# Swap by swap: a minibinder against a DUF72 protein

The target is a DUF72 domain-containing protein from Acidobacteriota.

Target sequence: MTGSLFDEPNDFPRDHLAARLRELAERKIFIGGSSWKYEGWLDQIYSRDRYLTRGRFSKKLFEQECLREYAEVFPTVCGDFAFYQFPTQEFWDRLFSRTPPNFQFAFKVPEQVTCKVFPIHARYGAQAGRENEAFLDAHAFREMFVRPLLAHREKTALLIFEFGAFNRRSFSGPAEFLDRLDPFLAQLPPEFRYAVEVRNPELLEKDYFSCLRAHNVAHVYSAWSKMPELRHQIAIPDSATADFQVCRALLRFGRVYEEAVNAFAPYREVQDPNPEARESMRVLIGRAREDQHPLFLFVNNRLEGNAPMTILSLVD

The binder is a 63-residue minibinder that starts as: MLKKIREKLREYFGNRYDEVAIIKVIPLPDNIYDVKAEVEDEDAVIRMKYNPKTGEFEIKEIR

The site on the target mixes charges of both signs, with acidic Asp80 and Glu162 near basic Lys108, Arg199 and Arg248. Its Trp224 and Tyr257 offer aromatic surfaces, a helix presents Glu258, Val261 and Asn262, and a separate stretch carries Ile120, His121 and Arg123.

All structures and outcomes here are computed, and none is measured in a lab. Each variant is made from and compared with the incumbent, the best design so far.

## Arg6Tyr + Glu19Trp + Ala21His + Ile22Gln

These swaps bring a large predicted loss. In the starting binder, Arg6 forms a salt bridge with target Glu258, Glu19 pairs with target Arg199, and Ala21 nestles against the target helix, to which Ile22 makes backbone hydrogen bonds. The variant cannot be placed reliably, so lost charge pairs and crowding are only possible causes.

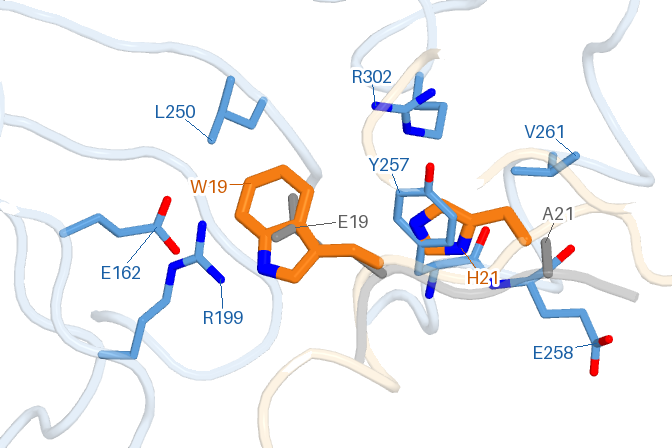
Glu19Trp and Ala21His are laid onto the earlier pose, with old side chains gray, new ones orange and target residues, including Arg199, Tyr257 and Val261, blue. These views use one predicted model apiece and draw its polar contacts as dashes; the description keeps to bonds found in a majority of the models.

## Arg16Asn + Glu19Met

The modelled interaction gets weaker with this pair in the binder's second helix. Position 16 trades its salt bridge to target Glu111 for a hydrogen bond. Met19 still lies against target Trp224 and Tyr257 and removes an acid from beside Asp80 and Glu162, but gives up the bridge to Arg199. The lost charge pairs may outweigh that relief, even though binder Glu40 gains a bridge to target Lys108.

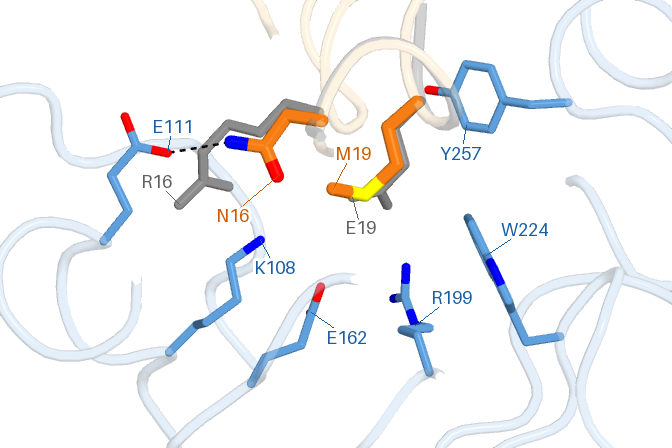
Glu19Met and Arg16Asn appear with target Glu111, Arg199, Trp224 and Tyr257.

## Arg6Phe + Arg16Leu

This variant is far less likely to bind, by the model. Hydrophobic side chains replace the arginines that pair with target Glu258 and Glu111. No dependable arrangement emerges, but neither replacement can make a salt bridge, which may explain the result.

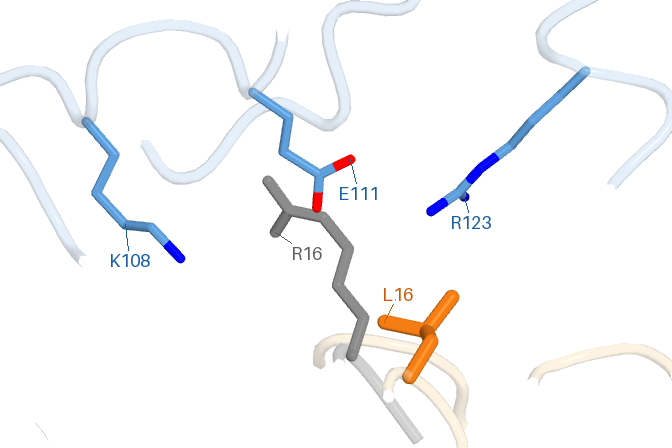
Arg16Leu is shown with target Lys108, Glu111 and Arg123.

## Tyr12His + Arg16Val + Ile23Gln + Glu40Asp

The combination is computed to be unfavorable. Binder Tyr12 rests on target His121 and Arg123, whereas His12 contacts Ile120 and His121 and hydrogen-bonds to the Ile120 backbone. Val16 only grazes target Glu111, and Gln23 keeps the contact with target Val261. Asp40 pairs with target Lys108 but remains near acidic Asp80. Losing the bridge at position 16, along with binder Glu42's bridge to target Lys37, plausibly outweighs the additions.

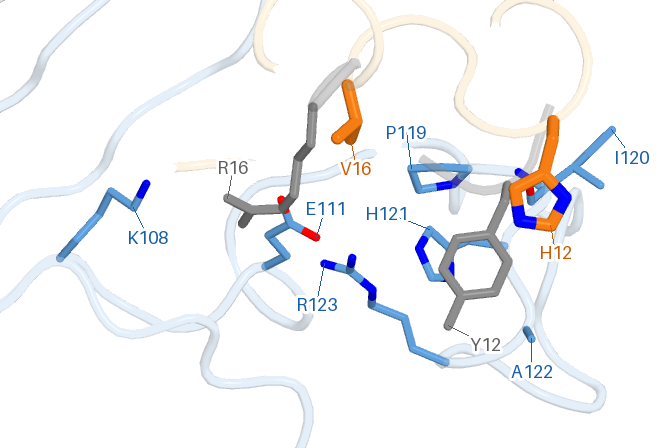
Tyr12His and Arg16Val appear with target Glu111, Ile120, His121 and Arg123.

## Arg6Lys + Tyr12Lys + Glu19Arg + Val20Tyr

Together these are expected to reduce affinity sharply. The binder gains positive charge, loses the ring that meets target His121 and Arg123, and grows at position 20, where valine only brushes target Tyr257 and Glu258. With no trustworthy geometry for the variant, the cause stays open.

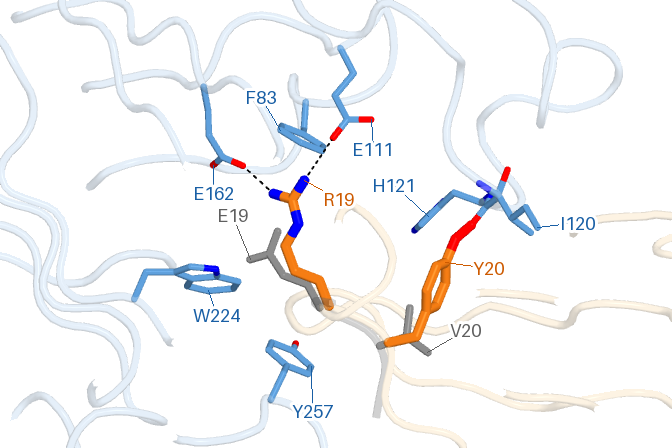
Glu19Arg and Val20Tyr are drawn with target His121, Glu162, Trp224 and Tyr257.

## Arg6Phe + Val20Ala

A large predicted loss follows, and the binder's placement becomes uncertain. Phenylalanine cannot reproduce the first helix's salt bridge to target Glu258. Binder Val20 has little target contact, but alanine is a poorer strand former and could unsettle the fold, so either swap may contribute.

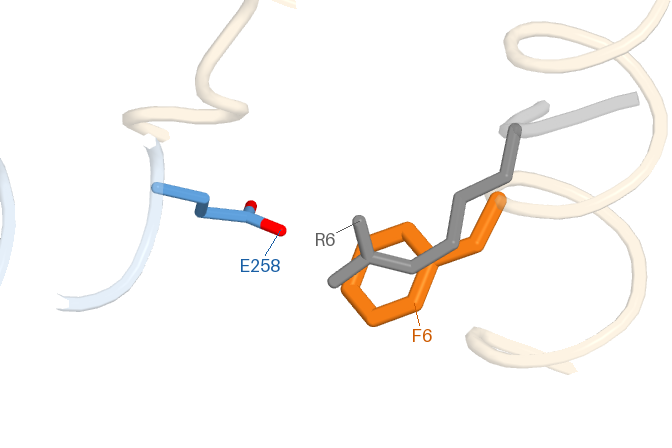
Arg6Phe is shown with target Glu258.

## Arg16Ala + Ala21Ser

The modelled interaction gets much weaker. Alanine removes the charge that pairs with target Glu111, while serine adds a hydroxyl where binder Ala21 fits against target Tyr257, Glu258 and Val261. Burying an unpaired polar group could be costly, though there is no reliable complex to confirm it.

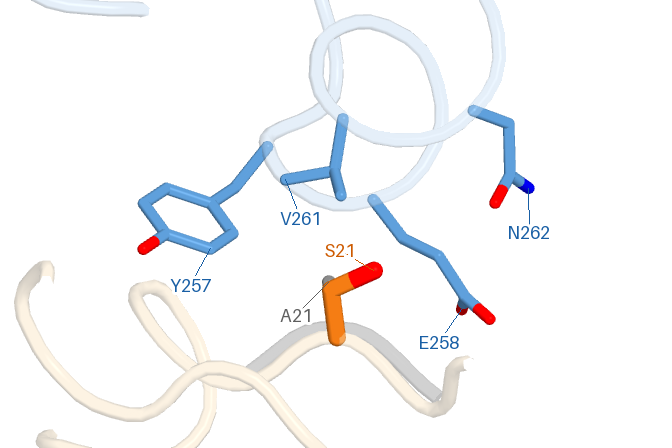
Ala21Ser appears with target Tyr257, Glu258, Val261 and Asn262.

## Asn15Met + Ala21Met

This pair is computed to be strongly unfavorable. Binder Asn15 only skims target Ala165, whereas Ala21 sits directly against the target helix. Crowding at position 21 therefore seems the likelier problem, but the variant has no settled placement to inspect.

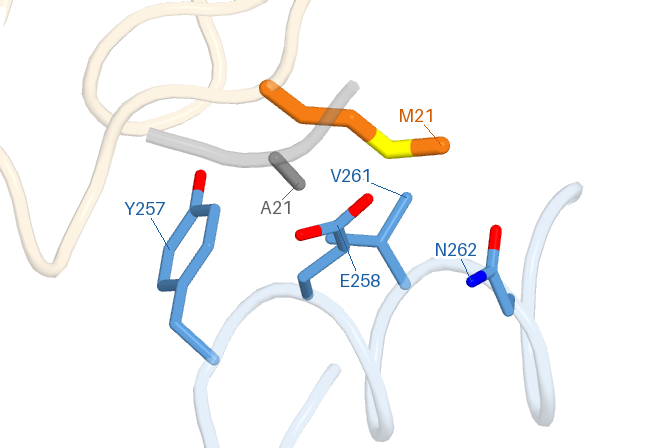
Ala21Met is drawn with target Tyr257, Glu258, Val261 and Asn262.

## Val20Leu + Glu42Tyr

By the model, these swaps make binding less likely. Binder Leu20 stays as marginal to the interface as valine. Tyr42, on the binder's third strand, exchanges a salt bridge with target Lys37 for a hydrogen bond to Asp80 and packing against Phe81. Other contacts appear too, including binder Glu40 with target Lys108, so the contacts do not readily explain the loss.

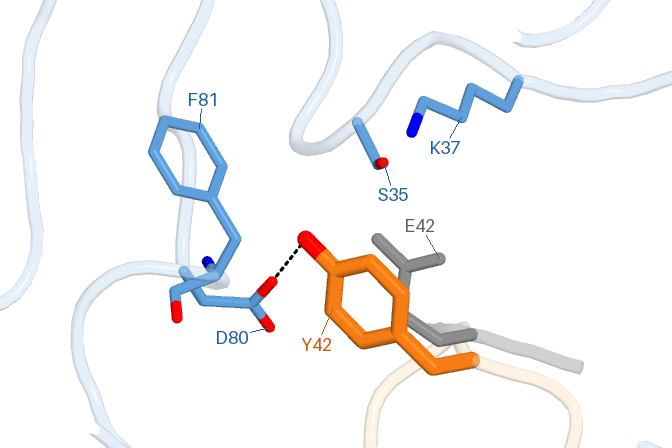
Glu42Tyr is shown with target Ser35, Lys37, Asp80 and Phe81.

## Arg6Tyr + Glu19Phe + Glu38Val + Asp43Trp

Predicted affinity falls steeply, and the starting design remains the incumbent. The replaced binder residues form salt bridges with target Glu258, Arg199, Arg302 and Lys59, respectively. The variant finds no convincing fit, suggesting that hydrophobic surface is a poor substitute for this set of charges.

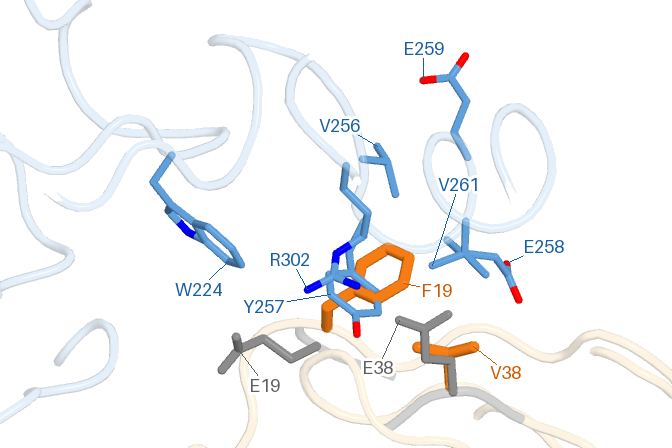
Glu19Phe and Glu38Val are laid onto the earlier pose with target Trp224, Tyr257, Val261 and Arg302.

## Arg16Glu + Glu19Arg + Glu40Tyr + Ile62Gln

These swaps bring a predicted gain, and the variant becomes the incumbent. Binder position 16 switches partners from target Glu111 to Arg123. Arg19 forms salt bridges with target Asp80 and Glu162, the acids that Glu19 sat beside, and still lies against Trp224 and Tyr257. It now has like-charged target neighbors in Lys108, Arg199 and Arg248.

In the binder's loop, Tyr40 replaces another acid near target Asp80, packing against that residue and hydrogen-bonding to Lys108. Gln62 hydrogen-bonds to target His121, where isoleucine had no lasting contact. The binder's first helix also engages target Ile120 and His121 more fully, while its Glu38 loses touch with target Val261, Tyr267 and Arg302.

Better charge matching around Asp80 is a reasonable reading, but no swap is isolated. Glu19Arg also appears in an earlier large loss, so its company seems to matter.

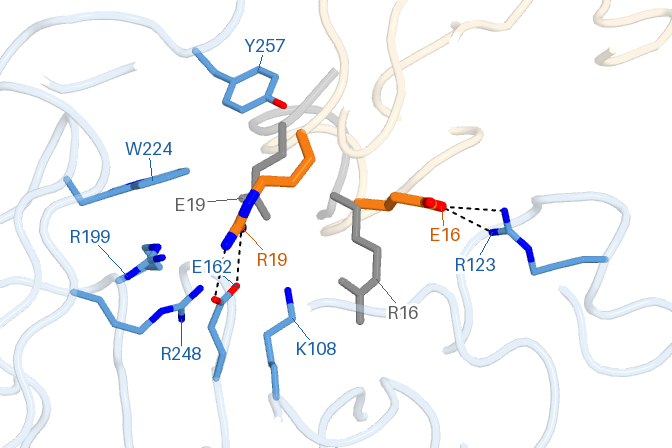
Glu19Arg and Arg16Glu appear with target Arg123, Glu162, Arg199, Trp224 and Tyr257.

## Tyr12Val + Ala21Trp + Ile22Leu + Asp41Tyr

Against the new incumbent, this set is computed to be highly unfavorable. It removes the binder ring that lies on target Ile120 and His121 and the acid that pairs with target Arg302. It also puts a bulky indole where Ala21 meets the target helix. Any of these could matter, and the predicted complex is too uncertain to separate them.

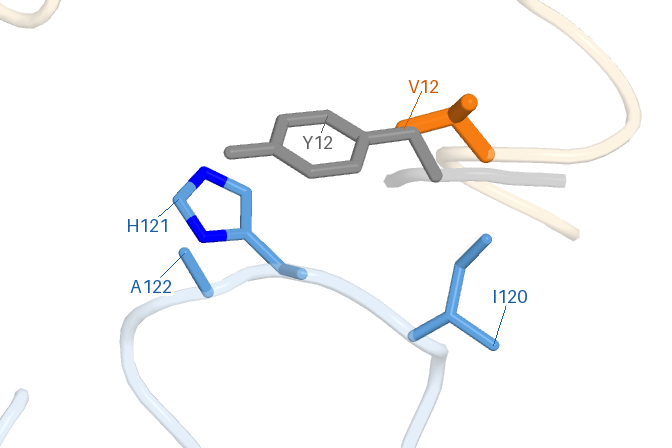
Tyr12Val is laid onto the earlier pose with target Ile120, His121 and Ala122.

## Asp41Glu + Asp43Lys

This pair is expected to enhance affinity, and both swaps are carried forward. Binder Glu41 keeps aspartate's hydrogen bond and packing with target Tyr38 and its salt bridge to Arg302, and now also rests against that arginine. Binder Lys43 gives up the bridge to target Lys59 and finds no stable partner. Glutamate's extra methylene may improve the fit, but the swaps are not tested separately, and the contacts reveal no benefit from Lys43.

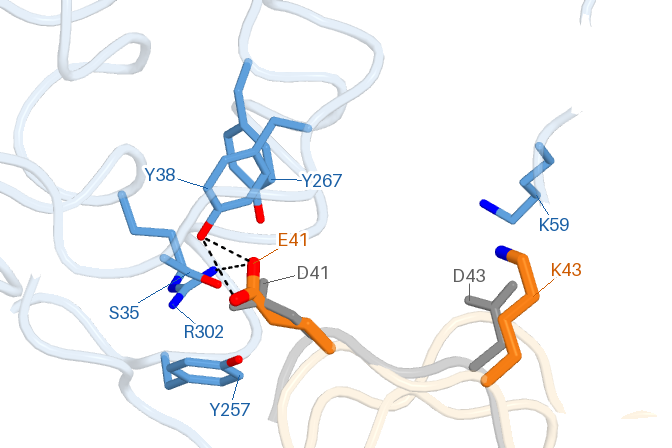
Asp41Glu and Asp43Lys are shown with target Tyr38, Lys59 and Arg302.

## Tyr12His + Glu16Ile

The modelled interaction gets weaker, so the incumbent stays. Binder His12 contacts target Ile120 and hydrogen-bonds to its backbone, but lacks tyrosine's hydrogen bonds to the His121 and Ala122 backbones. The incumbent's Glu16 pairs with target Arg123 and hydrogen-bonds to Tyr84, whereas Ile16 merely leans on target Tyr124. Binder Glu11 also loses contact with target Ile120. Together the swaps appear to loosen the hold on this stretch.

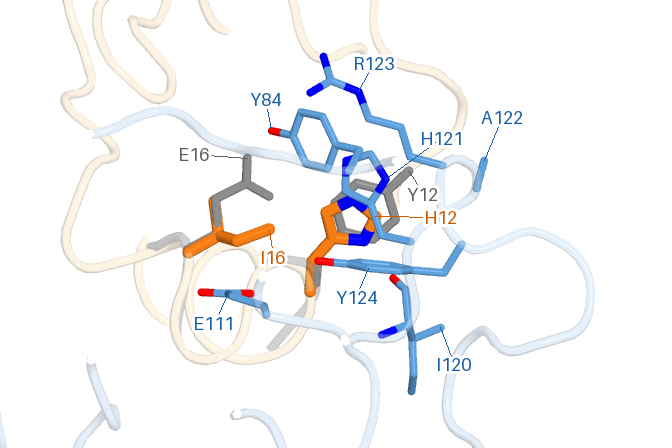
Tyr12His and Glu16Ile appear with target Tyr84, Ile120, His121, Arg123 and Tyr124.

## Asp18Pro + Arg19Lys

The result is a large predicted loss. Binder Lys19 keeps arginine's partners, including target Asp80 and Glu162, while Pro18 hardly reaches target Trp224, against which Asp18 packs. Binder Asn15, Ile22 and Tyr40 lose packing with target Gly164, Glu258 and Asp80, respectively. Proline may distort the second helix, or lysine may imitate arginine's broad, flat tip poorly; the contacts alone do not explain so large a drop.

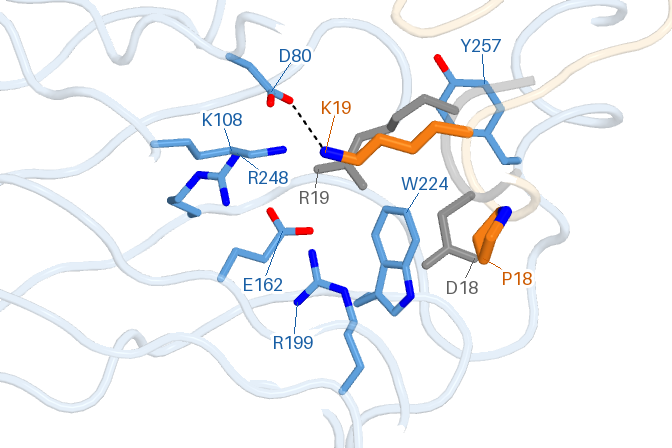
Arg19Lys and Asp18Pro are drawn with target Asp80, Glu162, Trp224 and Tyr257.

## The final design and what the target wants

The best design carries Arg16Glu + Glu19Arg + Glu40Tyr + Asp41Glu + Asp43Lys + Ile62Gln and is, by the model, far more likely to bind than the start.

Final sequence: MLKKIREKLREYFGNEYDRVAIIKVIPLPDNIYDVKAEVYEEKAVIRMKYNPKTGEFEIKEQR

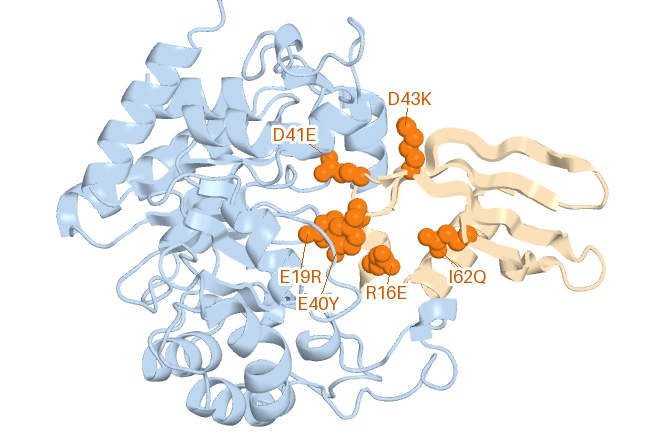
The whole final complex shows the target in pale blue and the binder in pale orange, with side chains that differ from the start as orange spheres.

The predictions favor charges matched to their local partners: binder Glu16 for target Arg123, Arg19 for target Asp80 and Glu162, and Glu41 for target Arg302, with Arg6 retained opposite target Glu258. They also favor tyrosine at binder position 12, along target Ile120 to Ala122, and at 40, against target Asp80 to Ala82 and hydrogen-bonded to Lys108. Binder Gln62 supplies a polar contact with target His121. On the binder's first strand, the preferred arrangement is a small, nonpolar Ala21 beside Ile22, which makes backbone hydrogen bonds to target Glu258 and Asn262.

The predictions disfavor every variant that replaces binder Arg6, Tyr12 or Ala21, and every one with an uncharged residue at 16 or 19. Proline at 18 combined with lysine at 19 is also best avoided. Because all variants carry several swaps, these preferences are firmer for the combinations than for any single residue.